A phenylalanine on a strand, beside a histidine-bearing loop and a helix rich in glutamates, is the landmark of this site on MutS, a DNA mismatch repair protein from Acidobacteriota. The binder is a 66-residue minibinder with two helices.

Target sequence: MTASEDDDFDPNDPFPDPVEIEITDVFDLHTIPPRQVKAVVEEYLLEARARGFTSVRIIHGKGIGVQRDLVRSILARTSWVLSWTDAPPDAGGLGATIVHLDNTMD

Starting binder: SESRRERRIEVIEDLIQELEKYRNELYRRANSEDADEAEIAELIRKIYQLANVIQFFYRRLMREAQ

Modelled complex:
């Protein structure tokens, strides 16, 4: 039951075990270099589906819509994406997209 | 394939460069006389998100290396 990880530190091995990929149902693109956004979004969607999320929020910003359009073009090409909508105003509004995923694996 | 591996390495390298930019900005803001705690916290969140993205690309690269 306890989640104590005190034994992760080993003085004979100062490099702990590899950190598991941490993923949540919210993903912010503002940090991602524009030329890598497509690759990162595609990979995020695969990982989110594998983790069992049925809904994710991708934060792309408002701007002139370049990032939003890129994200939505990826969603339109992704067969297991069921739908998407603008986020509600308190969750990012026009600067974010709520994506609904089909996580039933064949 | 070698090209897919090279592409993932390119992604990782670009993300590391972007993380370094945020780290440098954090350093500048943390040392400024008018440091804003909310702005510093936001920079820290961005650094953690980039680190997480770098890690899951790196894990993908390791899986393909067999």
């Amino acid at each position: 039951m306890t989640a104590s990880e005190d034994d992760d530190f080993d003085p004979n091995d100062p490099f702990p075990d590899p950190v598991e990929i941490e993923i949540t149902d919210v993903f912010d693109l503002h940090t991602i270099p524009p030329r890598q956004v497509k690759a990162v979004v595609e990979e995020y969607l695969l990982e989110a589906r594998a983790r069992g999320f049925t809904s994710v929020r991708i934060i792309h910003g408002k701007g002139i819509g370049v990032q939003r359009d890129l994200v939505r073009s990826i969603l339109a090409r992704t067969s297991w994406v069921l739908s998407w909508t603008d986020a509600p105003p308190d969750a990012g509004g026009l600067g974010a997209t709520i994506v609904h995923l089909d996580n039933t694996m064949d | 394939s070698e090209s897919r591996r090279e592409r993932r390495i390119e992604v990782i390298e670009d993300l590391i460069q972007e993380l370094e930019k945020y780290r440098n900005e954090l350093y500048r803001r943390a040392n400024s006389e008018d440091a804003d705690e909310a702005e510093i916290a936001e920079l820290i969140r961005k650094i953690y998100q980039l680190a997480n993205v770098i890690q899951f690309f790196y894990r993908r690269l390791m899986r393909e290396a067999q």

Every structure and binding outcome here is computed, and none is measured. Each step mutates the running best, initially the starting binder, and is compared with it.

## Step 1: F56K/F57Q

On the binder's second helix, Phe56 rests against target Glu47, and Phe57 against target Ala39, Val40 and Glu43. The predicted effect of F56K/F57Q is strongly unfavorable for binding. The variant cannot be placed reliably, perhaps because polar side chains cover the target helix poorly, though the mutations are not tested separately.

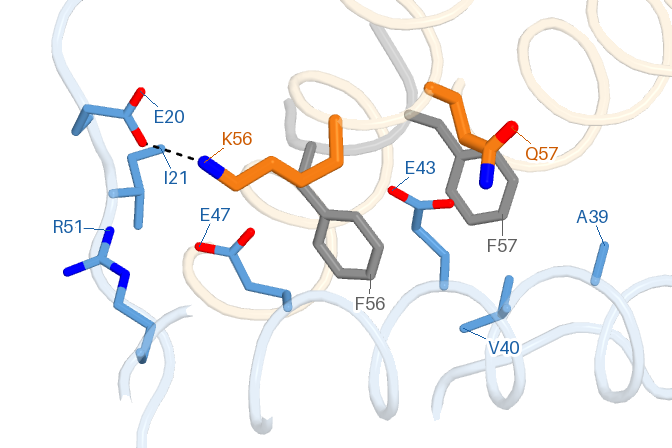
F56K/F57Q near target Ala39, Val40, Glu43 and Glu47, with old side chains gray, new ones orange and target residues blue. The close-ups each come from a single predicted structure, whose polar contacts are dashed; the text follows the consensus of the predictions, so the two can differ.

## Step 2: A30I/K46D

Binder Ala30, on the first helix, has no lasting target contact, while Lys46, on the second, touches target Thr31. Predicted affinity following A30I/K46D turns out higher, and both mutations are carried forward. Asp46 keeps the Thr31 contact and hydrogen-bonds to target His30, while binder Arg8 gains a salt bridge with target Glu43. A short hydrogen-bond acceptor plausibly suits the histidine, although an indirect contribution from Ile30 remains possible.

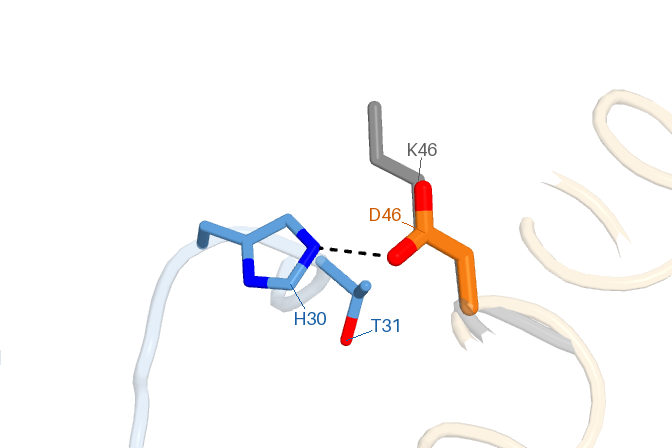
K46D beside target His30 and Thr31, with the old binder laid onto the new pose.

## Step 3: I44R/A51Y

On the binder's second helix, Ile44 touches target Phe9, and Ala51 makes no consistent contact. Modelled binding strength for the I44R/A51Y variant seems far lower than for the running best. No dependable pose emerges. Losing a nonpolar contact or crowding an alanine's small space could each be responsible.

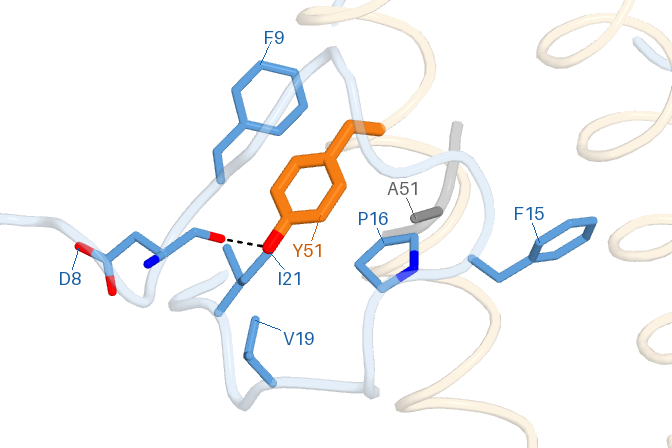
A51Y near target Phe9, Phe15, Pro16 and Val19.

## Step 4: R23W/Y27H

Arg23 and Tyr27, on the binder's first helix, have no regular partner on the target. Following R23W/Y27H, the binder is expected to bind about as tightly as the running best, which stays in place. Neither new ring finds a partner, which probably explains the tolerance.

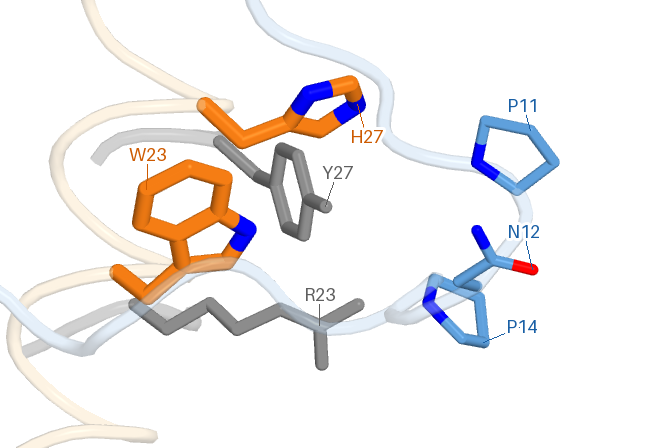
R23W/Y27H with target Pro11, Asn12 and Pro14.

## Step 5: Y48Q

Tyr48, on the binder's second helix, lies against target Pro16. Y48Q is predicted to destabilize the complex severely. The binding arrangement becomes uncertain, suggesting that a flexible amide cannot stand in for tyrosine's hydroxyl-bearing ring.

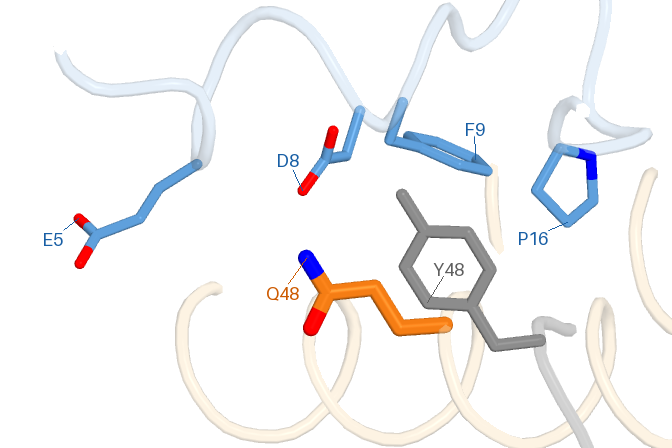
Y48Q near target Phe9 and Pro16, with the variant laid onto the earlier design's pose.

## Step 6: D46R/Y48H

Binder Asp46 touches target Thr31 and hydrogen-bonds to His30, while binder Tyr48 meets target Pro16. The computed effect of D46R/Y48H is unfavorable for binding. Arg46 retains only Thr31, and His48 has no stable contact. Binder Arg45 gains a salt bridge with target Asp28, and binder Gln49 a hydrogen bond to Thr31, but these apparently fail to offset the losses.

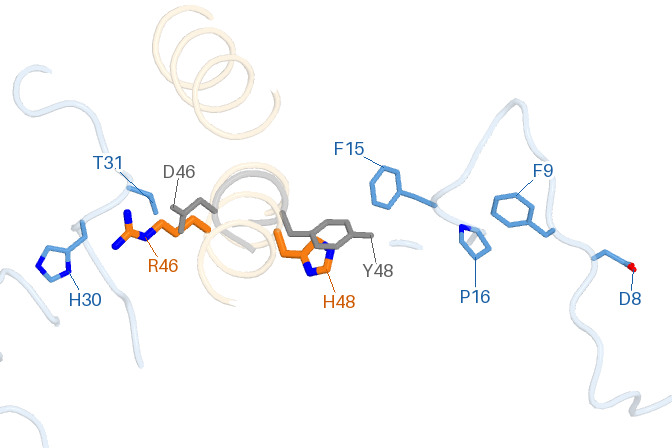
D46R/Y48H with target Phe9, Pro16, His30 and Thr31.

## Step 7: E18A/A51E

Glu18, on the binder's first helix, leans on target Pro33, whereas binder Ala51 lacks a regular contact. Predicted affinity following E18A/A51E turns out much lower, with no trustworthy pose. Alanine may be too short to cover the proline. Alternatively, position 51 may need to stay small, which would also fit step 3.

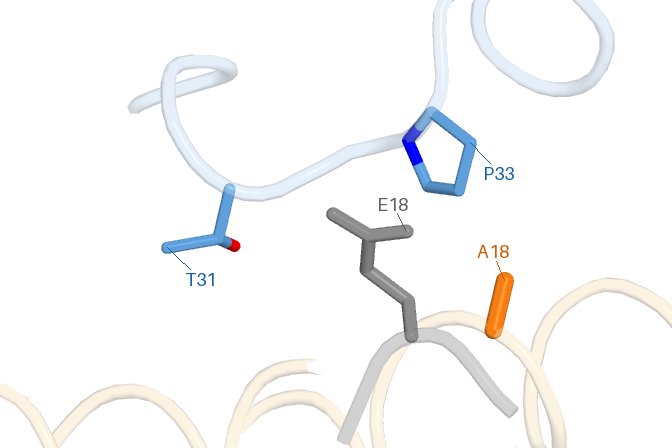
E18A beside target Thr31 and Pro33, with the variant laid onto the earlier design's pose.

## Step 8: Y22F/Q49F

Tyr22, on the binder's first helix, touches target Thr31, and Gln49, on the second, hydrogen-bonds to the backbone of target Asp28. Modelled binding strength for Y22F/Q49F seems level with the running best, so the pair is not kept. Phe22 still touches Thr31, and Phe49 settles against target Phe27 and Asp28. The pose shifts, bringing binder Asn52 to target Ile21 and parting binder Val53 from target Ile32. Gains and losses may cancel.

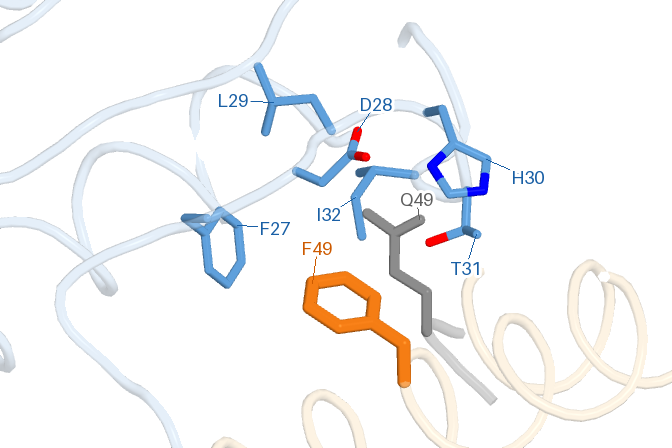
Q49F beside target Phe27, Asp28 and Ile32.

## Step 9: Y48F

This mutation removes only the hydroxyl from binder Tyr48, which contacts target Pro16. Following Y48F, the binder is expected to bind far less tightly, and no reliable pose is found. Both ring and hydroxyl therefore seem to matter, although the Pro16 contact does not explain the need for the hydroxyl.

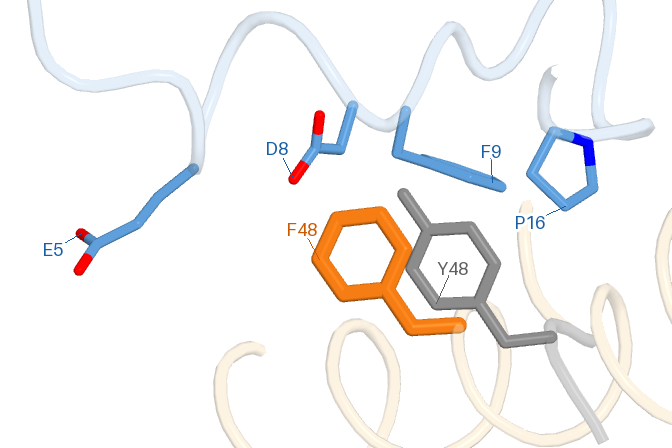
Y48F near target Glu5, Asp8, Phe9 and Pro16, with the variant laid onto the earlier design's pose.

## Step 10: Q49F/F57M

Binder Gln49 hydrogen-bonds to the backbone of target Asp28, and binder Phe57 touches target Val40 and Glu43. Q49F/F57M is predicted to stabilize the complex and becomes the running best. Phe49 meets target Phe27 and Asp28, while Met57 keeps only Glu43. In a shifted pose, binder Asn52, Phe56 and Arg60 gain contacts with target Ile21, Phe27 and Glu43, respectively. Flexible methionine may let the aromatic rings fit together better, but neither mutation is tested alone.

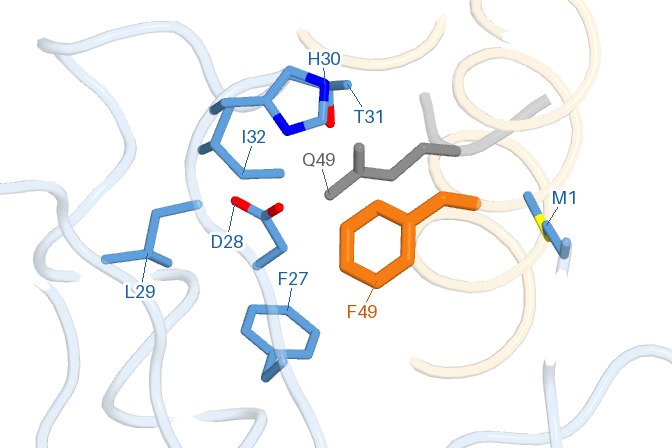
Q49F beside target Phe27, Asp28 and His30.

## Step 11: E10S

Glu10, on the binder's first helix, only grazes target Arg35 and Gln36. The computed effect of E10S is neutral for binding, and it is not adopted. Ser10 hydrogen-bonds to Gln36, while binder Phe56 loses target Phe27. An extra hydrogen bond may be worth little where water competes for it.

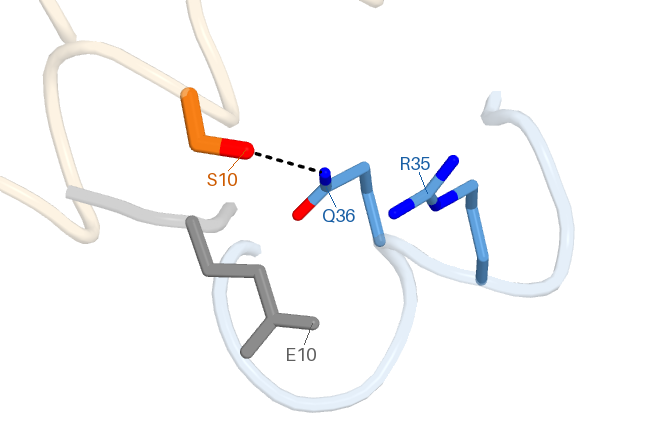
E10S beside target Arg35 and Gln36.

## Step 12: F56L

Binder Phe56 now touches target Ile23, Phe27, Glu43, Tyr44 and Glu47. Predicted affinity following F56L turns out much higher, making this the running best. Leu56 retains only Glu43 and Glu47, but binder Tyr48 now hydrogen-bonds to target Glu22, and binder Leu15 reaches target Val40. Binder Asn52 loses target Ile21, and binder Arg60 loses target Leu46 and its salt bridge with Glu47. The smaller nonpolar side chain probably lets both helices seat better, a benefit that its own contacts would not reveal.

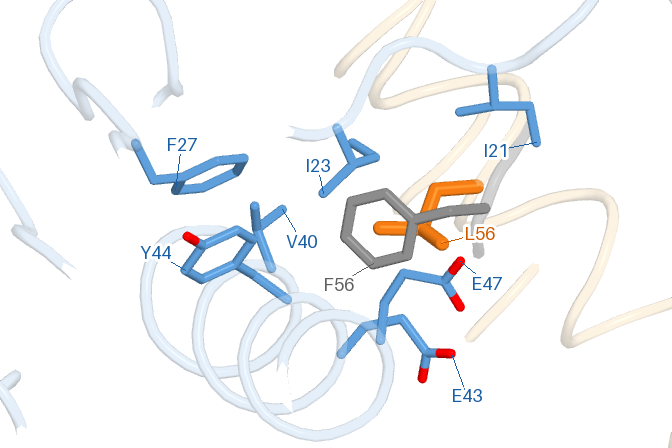
F56L among target Ile23, Phe27, Glu43, Tyr44 and Glu47.

## Step 13: E37Q

Glu37, on the binder's second helix, makes no persistent target contact. Modelled binding strength for E37Q seems level with the running best, which is retained. Gln37 also stays clear of the target, so the lost charge presumably matters little.

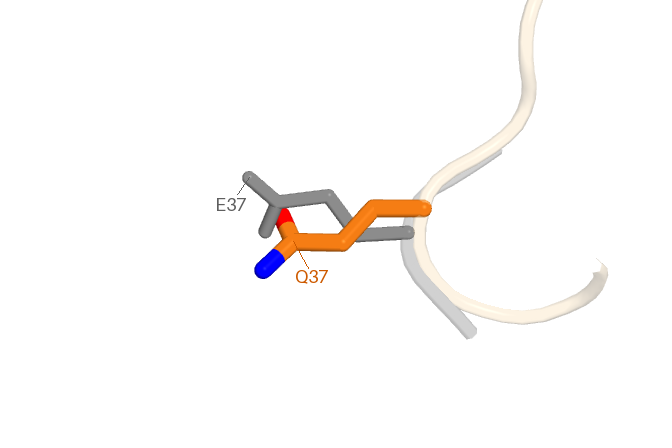
E37Q, with no target residue close enough to be drawn.

## Step 14: V53M/L56H

On the binder's second helix, Val53 nestles against target Phe27, Ile32 and Val40, and Leu56 against target Glu43 and Glu47. Following V53M/L56H, the binder is expected to bind far less tightly. Met53 loses Ile32, and His56 has no lasting contact. The bond from binder Tyr48 to target Glu22 disappears, as does binder Leu15's contact with Ile32, though binder Glu10 gains a salt bridge with target Arg35. Either the longer chain or the polar ring could spoil the fit.

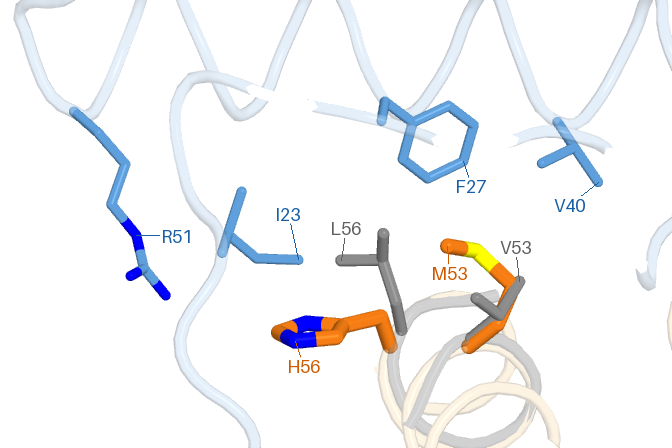
V53M/L56H near target Ile23, Phe27 and Val40, with the old binder laid onto the new pose.

## Step 15: L15K/R60K

Leu15, on the binder's first helix, touches target Ile32 and Val40, while Arg60, on the second, forms a salt bridge with target Glu43. L15K/R60K is predicted to destabilize the complex greatly. Lys60 preserves the bridge, but Lys15 moves to target Gln36 and Ala39. The pose shifts, and binder Glu18 pairs with target Arg35 while binder Asp14 loses its bonds to Arg35 and Gln36. A charge facing a nonpolar patch is the likelier cause, though it is not isolated.

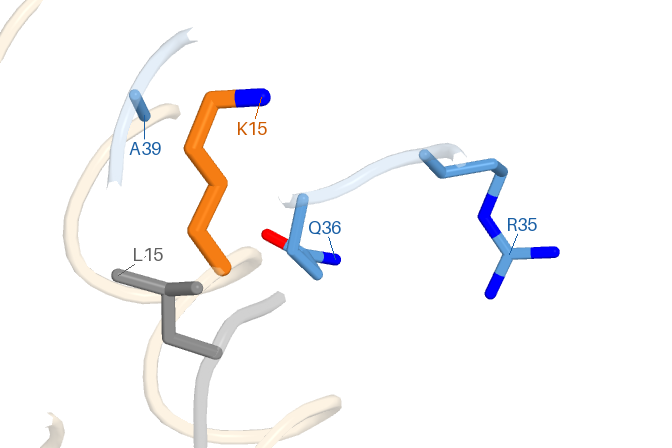
L15K near target Arg35, Gln36 and Ala39, with the old binder laid onto the new pose.

## Step 16: L50Y

Leu50, on the binder's second helix, sits against target Thr31. The predicted effect of L50Y is strongly unfavorable for binding. The variant has no well-defined placement, possibly because tyrosine is too bulky beside this loop.

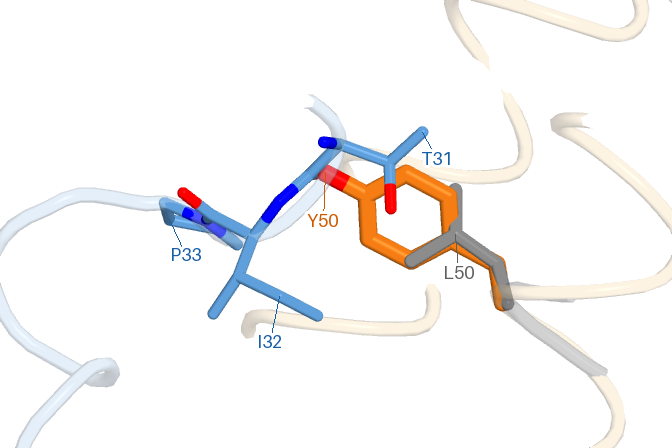
L50Y near target Thr31, Ile32 and Pro33, with the variant laid onto the earlier design's pose.

## Step 17: D14Q/L56Y

Asp14, on the binder's first helix, forms a salt bridge with target Arg35 and a hydrogen bond to Gln36, while binder Leu56 touches target Glu43 and Glu47. Computed affinity following D14Q/L56Y turns out much lower. Gln14 merely touches Gln36, and Tyr56 lies against target Tyr44 and Glu47. Binder Arg60 regains its bridge with Glu47, but binder Tyr48 loses its bond to target Glu22, and the first helix loses nonpolar contacts. Both the missing charge and the return of a large ring may contribute.

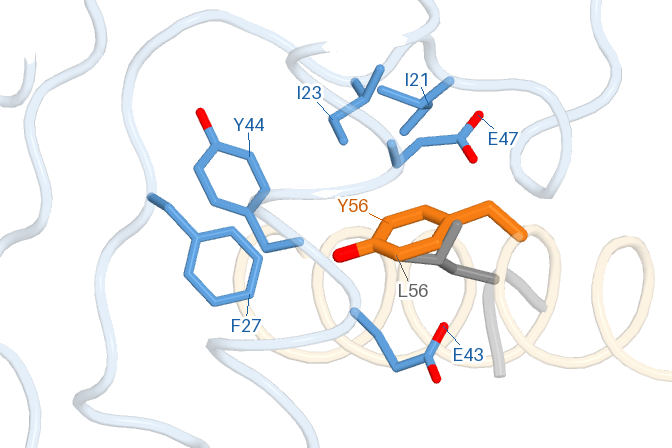
L56Y among target Phe27, Glu43, Tyr44 and Glu47.

## Step 18: R7Q/R8K

On the binder's first helix, Arg7 hydrogen-bonds to target Gln36, and Arg8 just brushes target Glu43. Modelled binding strength for R7Q/R8K seems lower than for the running best. Neither replacement holds a contact, and binder Leu15 loses target Ile32 and Val40, although binder Asn52 regains target Ile21. Arginine's reach may help anchor this end of the helix.

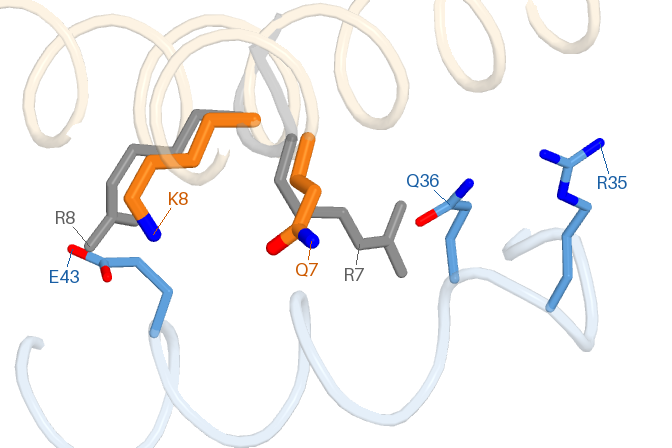
R7Q/R8K near target Arg35, Gln36 and Glu43.

## Step 19: R23E

Binder Arg23 has no sustained contact with the target. Following R23E, the binder is expected to bind about as tightly as the running best, which stands. Glu23 also lacks a partner, while binder Asn52 gains target Ile21 and binder Leu15 loses target Ile32. As in step 4, this position appears to lie outside the interface.

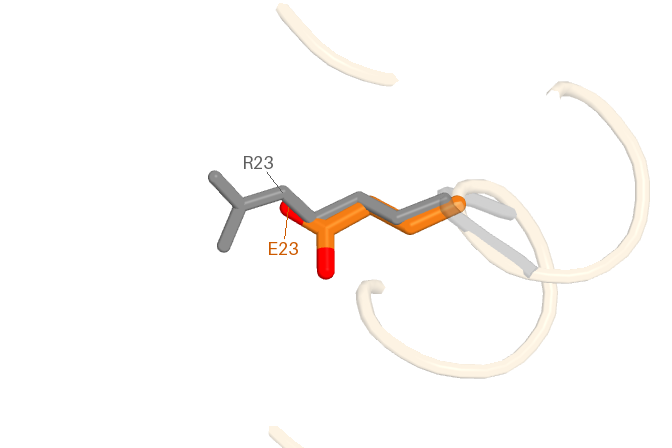
R23E, with no target residue close enough to be drawn.

## The resulting design

The overall best comes from step 12 and carries A30I/K46D/Q49F/F56L/F57M. Its interface is modelled with confidence, and it is predicted to bind far better than the starting binder.

Final binder: SESRRERRIEVIEDLIQELEKYRNELYRRINSEDADEAEIAELIRDIYFLANVIQLMYRRLMREAQ

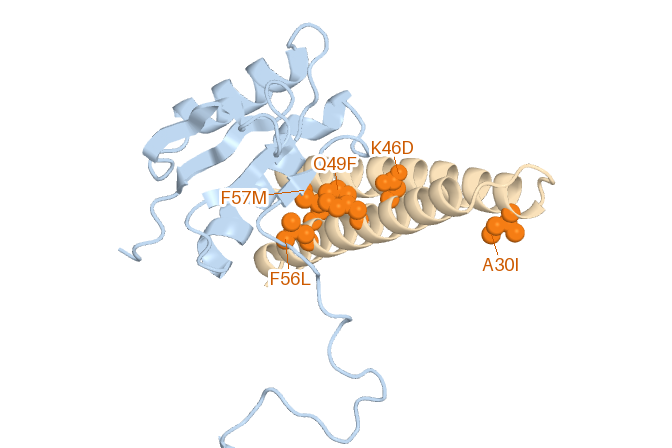
The whole final complex, with the target pale blue, the binder pale orange and side chains that differ from the start as orange spheres.

The predictions favor a nonpolar center, with binder Leu15, Phe49 and Val53 covering the patch formed by target Phe27, Ile32 and Val40. Leucine is preferred to phenylalanine at binder position 56, with methionine beside it at 57. Along the target loop, binder Leu50 and Tyr22 meet Thr31, and binder Glu18 covers Pro33.

Around this center, they favor matched polar groups: binder Asp46 for target His30, Asp14 for target Arg35 and Gln36, and Arg7 for target Gln36. Binder Arg59 and Arg60 supply positive charge for target Glu47 and Glu43, although Arg59 also lies near the like charge of target Arg51. Binder position 48 calls for tyrosine, which hydrogen-bonds to target Glu22 in the final model.

The predictions argue most directly against replacing binder Tyr48 or putting a bulky ring at position 50. Paired mutations also caution against charge at binder position 15, polar or aromatic side chains at 56, loss of the acid at 14 and larger residues at 51. Changes away from the interface, at binder positions 23, 27 and 37, make little predicted difference.